An arginine on a helix of dethiobiotin synthetase from Cyanobacteriota marks the site considered here, a mostly helical surface where charged residues border a hydrophobic patch. The binders are a ranked series of nanobody variants. None has been made or assayed, so all structures and effects on binding are predictions.

Target sequence: MDYKTACEFAIAQGLPTGENPDAFLLRLQAGEPPVPGQVTSLLLALSIIAEQSQEQQLLERHLVCALHRLAMESRQAFVQHKQSGLIWPPLLDQDLTRIAIAVGKIFAPQQAIALRPGQ

Starting nanobody: EVQLVESGGRLVRTGGSLRLSCAASGFTGLDVVIGWFRQAPGKEREVVAAINVNRGDTWHADSVKGRFTISRDNAKNTVYLQMNSLKPEDTAVYYCAALAVDLGRLTSDLYWGQGTQVTVSS

Computed backbone of the complex, before any changes:
Amino acid sequence: MDYKTACEFAIAQGLPTGENPDAFLLRLQAGEPPVPGQVTSLLLALSIIAEQSQEQQLLERHLVCALHRLAMESRQAFVQHKQSGLIWPPLLDQDLTRIAIAVGKIFAPQQAIALRPGQ
Amino acid sequence: EVQLVESGGRLVRTGGSLRLSCAASGFTGLDVVIGWFRQAPGKEREVVAAINVNRGDTWHADSVKGRFTISRDNAKNTVYLQMNSLKPEDTAVYYCAALAVDLGRLTSDLYWGQGTQVTVSS
């Protein structure tokens, strides 16, 4: 999976069209657990995006929207269904935290400003 | 400290098999996804397989599906890449990488091994 493919994958998971009913966000919004390997592939795609966008000043708008939805709307869906009594897979809570951390790394590089006062 | 050490890369013939090992140390208390990456001459580094060590689920790129299998040995903190039906196109430096997440500190870091050369001859 290269950078372009990783971005397309993240967009497909967070900005789904009606043609992908198994998109990560749609499944959680419907109260369905992720499909096998979906979280691992998503975390990997997000890590590739983070690594290869470190020197970029701009991110594509659809990617930004998908990343925001993957971090925020997926957590909202999880919380809403859990509060209504749905039993989620045991590790999904932690997986959503991992996704949010990975998205945060894409948006806020490890040092958003390279301060070099005494360097 | 955190270390990833790959081993097992060598010259093999087309159609051959090879197993790569990634020994991971220093990750105690972290959530880790381990992936195998490769970089062929003149190409960008790409991931070919990954495993979530906490839940055990795996992912494989379409280019290696059915030929490569990632697995782990929980007791040895070692991740393997079994490579079968090798092709000249699989010739690359293979890297083990770990996405380590500290859920207590809400941080993540990507760590790289030094790489192991796999060469597939005609």

Numbering runs sequentially along each chain, without an antibody scheme, and the arginine is target R98. In the starting design, CDR1 meets R98, CDR2 reaches target T40 and D95, and CDR3 lies along the helix from Q94 to K105. Binder framework residues F37 and V47 cover target L44 and I48. Each mutant is made from and compared with the running best, initially the starting design.

## Mutant 1: D57E

The CDR2 replacement D57E leaves predicted affinity essentially unchanged. Binder D57 hydrogen-bonds to target T40, and the longer glutamate keeps this bond while also touching G37 and bonding to its backbone. The extra reach brings no evident benefit, and D57 stays.

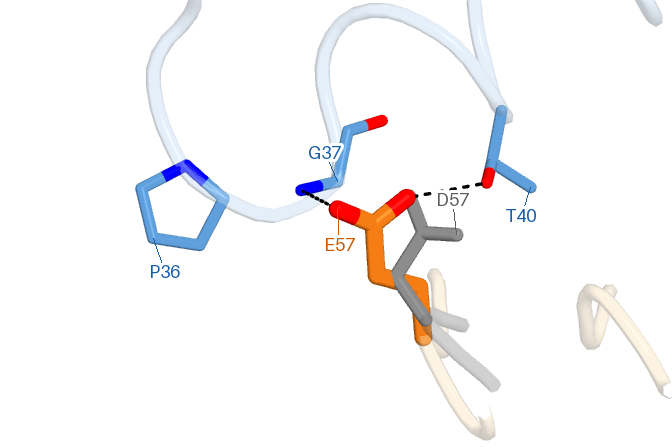
D57E is shown with the old side chain in gray, the new one in orange, and target P36, G37 and T40 in blue. These views use one predicted model apiece and draw its polar contacts as dashes; some don't hold up in repeat predictions, and the text doesn't count them.

## Mutant 2: I51S

With I51S, also in CDR2, predicted affinity is about the same. Isoleucine and serine both only graze target T40, which may explain why the change in size and polarity matters little. The running best keeps I51.

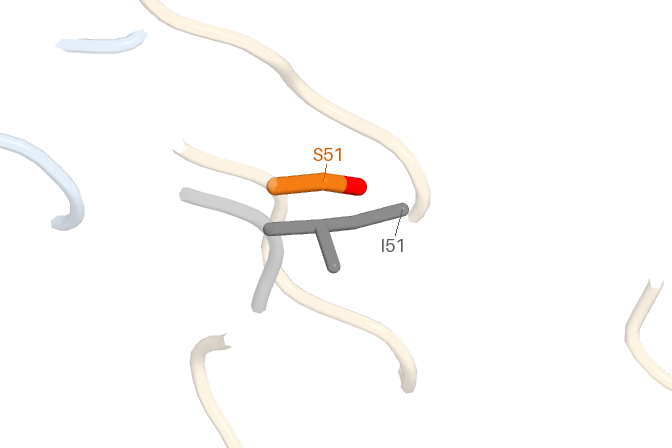
I51S is shown with no target residue near enough to draw.

## Mutant 3: L110Y

Predicted affinity decreases with the CDR3 replacement L110Y. The leucine rests against target E51, whereas the tyrosine mutant cannot be placed reliably on the target. The larger, rigid ring may fit poorly against this helix, although no dependable contacts confirm this. L110 is retained.

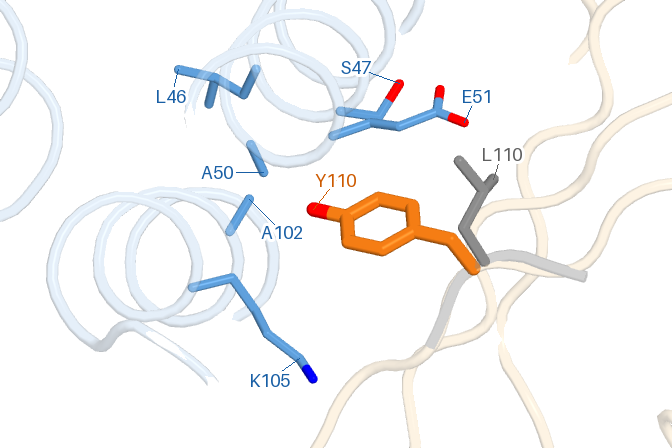
L110Y is shown with target S47, A50, E51 and K105.

## Mutant 4: S108R

S108R in CDR3 lowers predicted affinity sharply. Binder S108 hydrogen-bonds through its backbone to target K105, and the mutant has no trustworthy binding geometry. A long, positively charged side chain beside that lysine is a plausible cause. Serine stays.

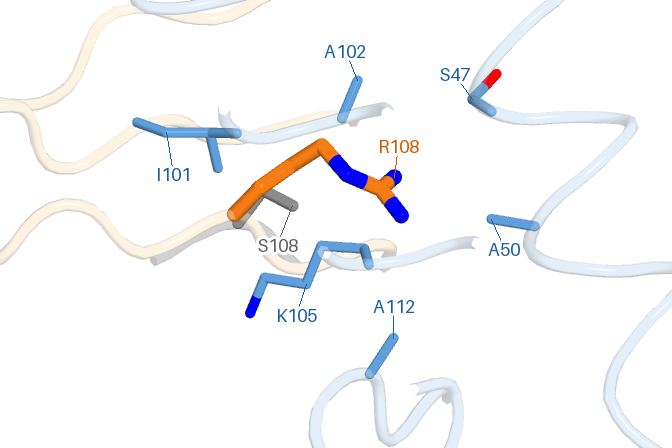
S108R is shown among target S47, A50, I101, A102 and K105.

## Mutant 5: D31N

Predicted affinity increases with D31N in CDR1. The aspartate lies against target R98 and forms a salt bridge with it; the neutral asparagine keeps the packing and makes a hydrogen bond instead. Binder V101 also gains contact with target I101. An amide costs less to withdraw from water than a carboxylate, which may offset the lost charge pair. D31N is carried forward.

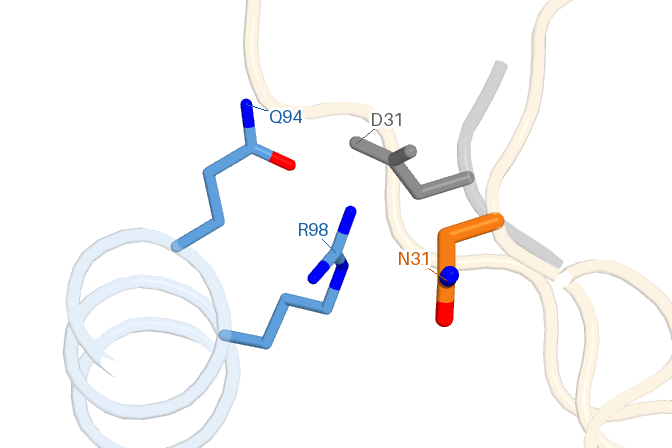
D31N is shown beside target Q94 and R98.

## Mutant 6: N52D

The CDR2 replacement N52D gives a large increase in predicted affinity. Binder N52 only brushes target T40, while D52 forms a salt bridge with R98. This pairing appears to outweigh both the nearby negative charge of target D95 and the loss of packing by binder V33 on T40 and binder L103 on R98. The running best now carries D31N and N52D.

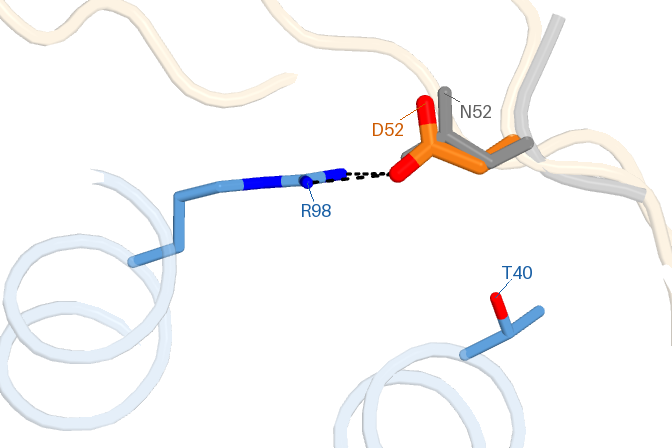
N52D is shown with target T40 and R98.

## Mutant 7: L103Y

Predicted affinity is much lower with L103Y in CDR3. Leucine and tyrosine both lie against target Q94 and T97, so the contacts do not explain the drop. The shape of the side chain may matter even when its partners are unchanged. L103 is kept.

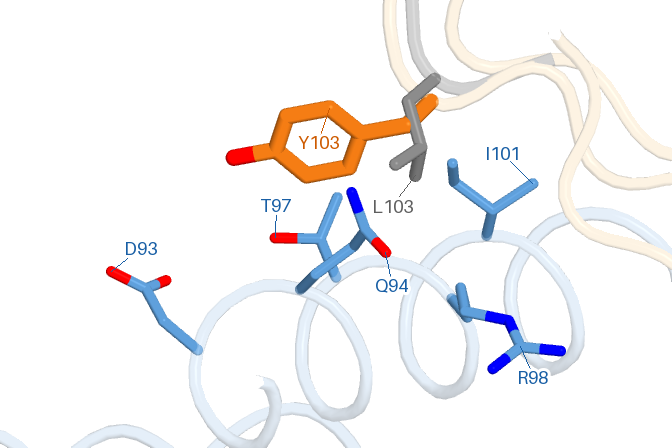
L103Y is shown with target D93, Q94, T97, R98 and I101.

## Mutant 8: S108R

S108R, now made alongside N31 and D52, decreases predicted affinity. The backbone hydrogen bond of S108 gives way to an arginine pressed against target K105, bringing like charges together. Binder D109 loses its salt bridge to K105, and binder W112 its hydrogen bond to target E51. Added packing of binder W59 on target L44 and relief of the D52 approach to target D95 apparently do not compensate. The replacement is dropped.

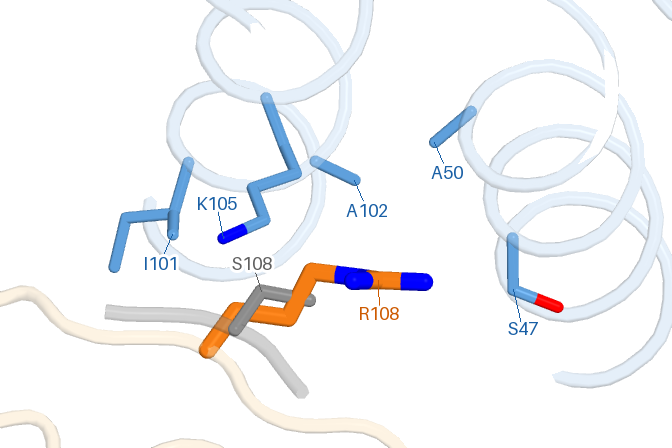
S108R is shown near target S47, A50, I101 and K105.

## Mutant 9: D52K

A large decrease in predicted affinity follows D52K in CDR2. The salt bridge from D52 to target R98 is no longer possible, and the mutant's position on the target is uncertain. Lysine would probably repel R98, and the nearby target D95 does not seem to offer an adequate alternative partner. D52 remains.

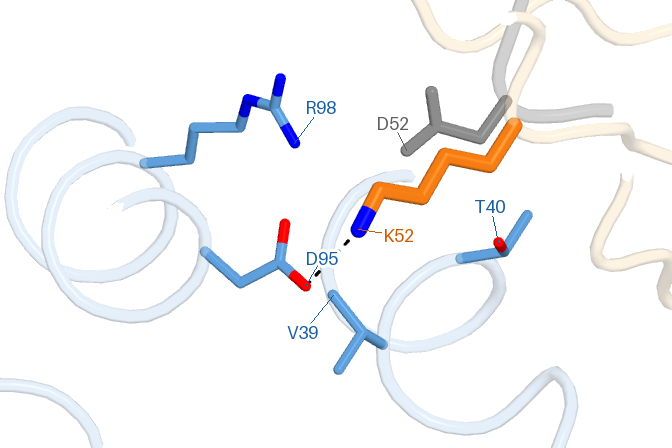
D52K is shown with target V39, T40, D95 and R98.

## Mutant 10: D52Y

With D52Y, predicted affinity is far lower. The salt bridge to target R98 disappears and the nanobody shifts, leaving Y52 against target F107 with a backbone hydrogen bond to H68. The shift suggests that the aspartate helps hold the binder in place, or that a bulky ring does not fit in its stead. The running best is unchanged.

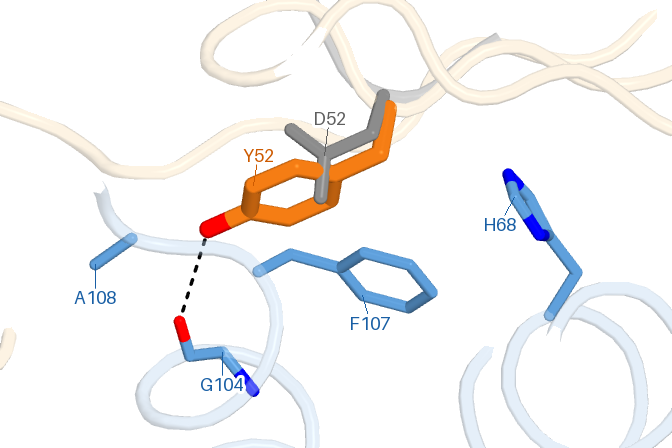
D52Y is shown near target H68, G104, F107 and A108, with the old binder superimposed on the new pose.

## Mutant 11: V33G

V33G in CDR1 greatly decreases predicted affinity. In the running best, V33 touches target L44 in the hydrophobic patch; with glycine, no reliable arrangement of the complex emerges. Removing the side chain probably sacrifices this packing and may also loosen the loop. Valine is retained.

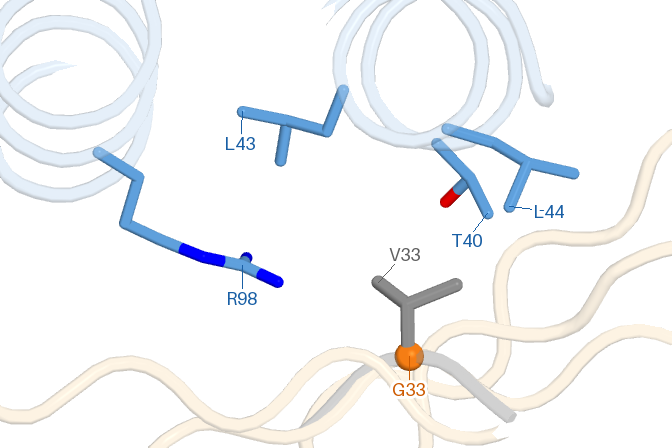
V33G is shown with target T40, L43, L44 and R98.

## Mutant 12: D102E

Predicted affinity is lower for the CDR3 replacement D102E. Binder D102 makes only marginal contact with target I101, and E102 has no persistent partner on the target. These contacts say little about the cause, which could lie in the conformation of the loop itself. D102 stays.

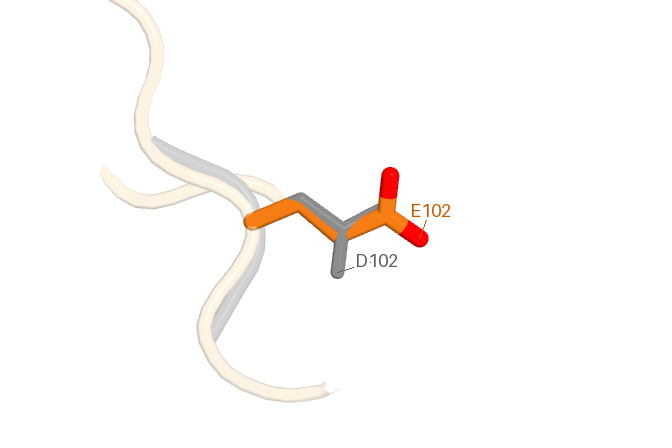
D102E is shown without target residues, as none is close enough to draw.

## Mutant 13: S108W

The CDR3 replacement S108W decreases predicted affinity. Tryptophan keeps the serine's backbone hydrogen bond to target K105 and adds packing against S47, A50, I101 and K105, while binder W59 gains contact with target L44. However, binder D109 loses its salt bridge to K105, as it does in mutant 8. Bulk at position 108 may therefore disturb this pair regardless of charge. Serine is kept.

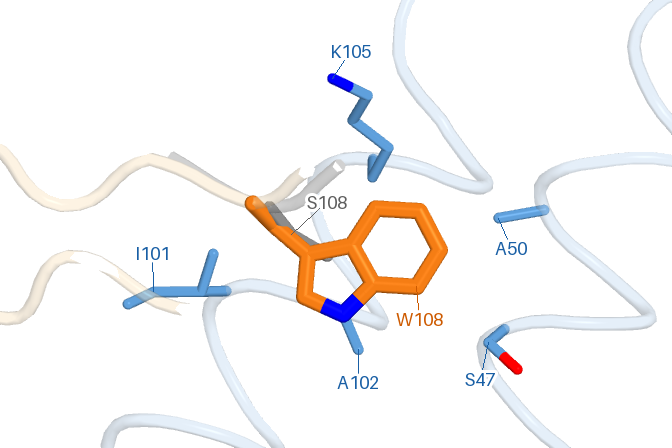
S108W is shown among target S47, A50, I101, A102 and K105.

## Mutant 14: V101L

Predicted affinity is much higher with V101L in CDR3. Both side chains lie against target R98 and I101, but the longer leucine may fill the space between them more completely.

Contacts also change elsewhere. Binder R55 gains a hydrogen bond to target Q94, and the bond from binder N31 to R98 is seen again. Backbone pairing with target M1 passes from binder V47 to R45, binder W59 leaves M1, and binder D52 no longer sits close to target D95. The benefit may thus come partly from a reseating of the wider interface. V101L joins the running best.

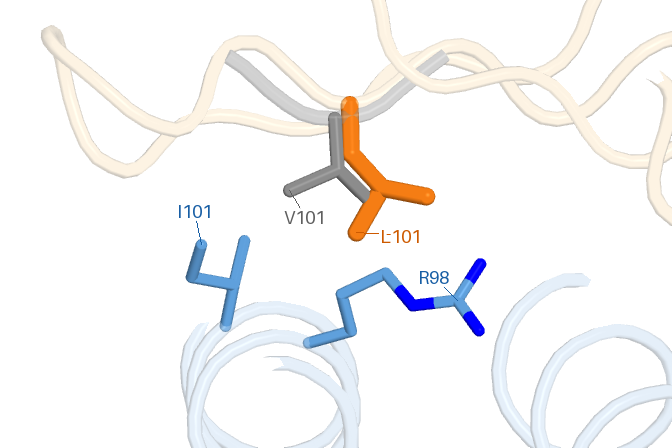
V101L is shown beside target R98 and I101.

## Mutant 15: R55A

R55A in CDR2 has no appreciable effect on predicted affinity. Binder R55 rests on target L91, hydrogen-bonds to Q94 and forms a salt bridge with D95, but it also lies near the positive charge of R98. Alanine scarcely reaches L91, and binder D52 again approaches D95. The arginine's favorable contacts and its costs may roughly cancel. R55 is retained.

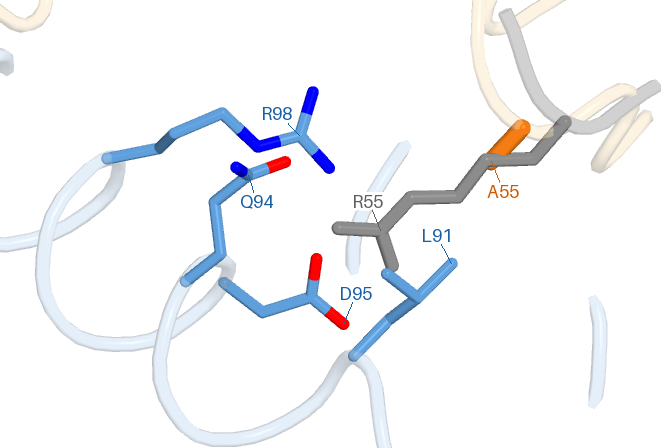
R55A is shown with target L91, Q94, D95 and R98.

## The final design and the site's preferences

The best design overall combines D31N, N52D and V101L, and its predicted affinity is much higher than that of the starting nanobody. Its interface is modelled with confidence.

Final nanobody: EVQLVESGGRLVRTGGSLRLSCAASGFTGLNVVIGWFRQAPGKEREVVAAIDVNRGDTWHADSVKGRFTISRDNAKNTVYLQMNSLKPEDTAVYYCAALALDLGRLTSDLYWGQGTQVTVSS

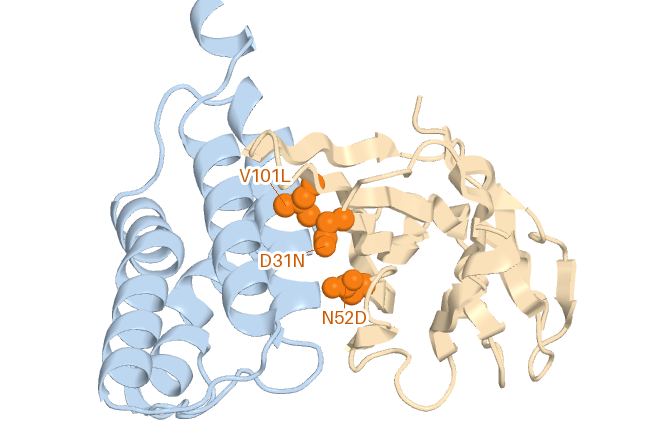
The final complex is shown with the target in pale blue, the binder in pale orange, and the side chains that differ from the start as orange spheres.

The predictions favor a binder that surrounds target R98 with complementary groups: an aspartate at position 52 to pair with its charge, a neutral amide at 31 to hydrogen-bond with it, and a leucine at 101 against both R98 and target I101. Near target K105, they favor a small serine at 108, which leaves binder D109 able to form its salt bridge. Aliphatic side chains are preferred at binder positions 33, 103 and 110 over the alternatives tried. Framework F37 and W112 cover target L44, I48 and E51 in the model, although neither is varied.

Binder positions 51, 55 and 57 tolerate the replacements examined. For higher predicted affinity, the changes to avoid are lysine or tyrosine at 52, bulky residues at 108, tyrosine at 103 or 110, glycine at 33 and a longer acid at 102.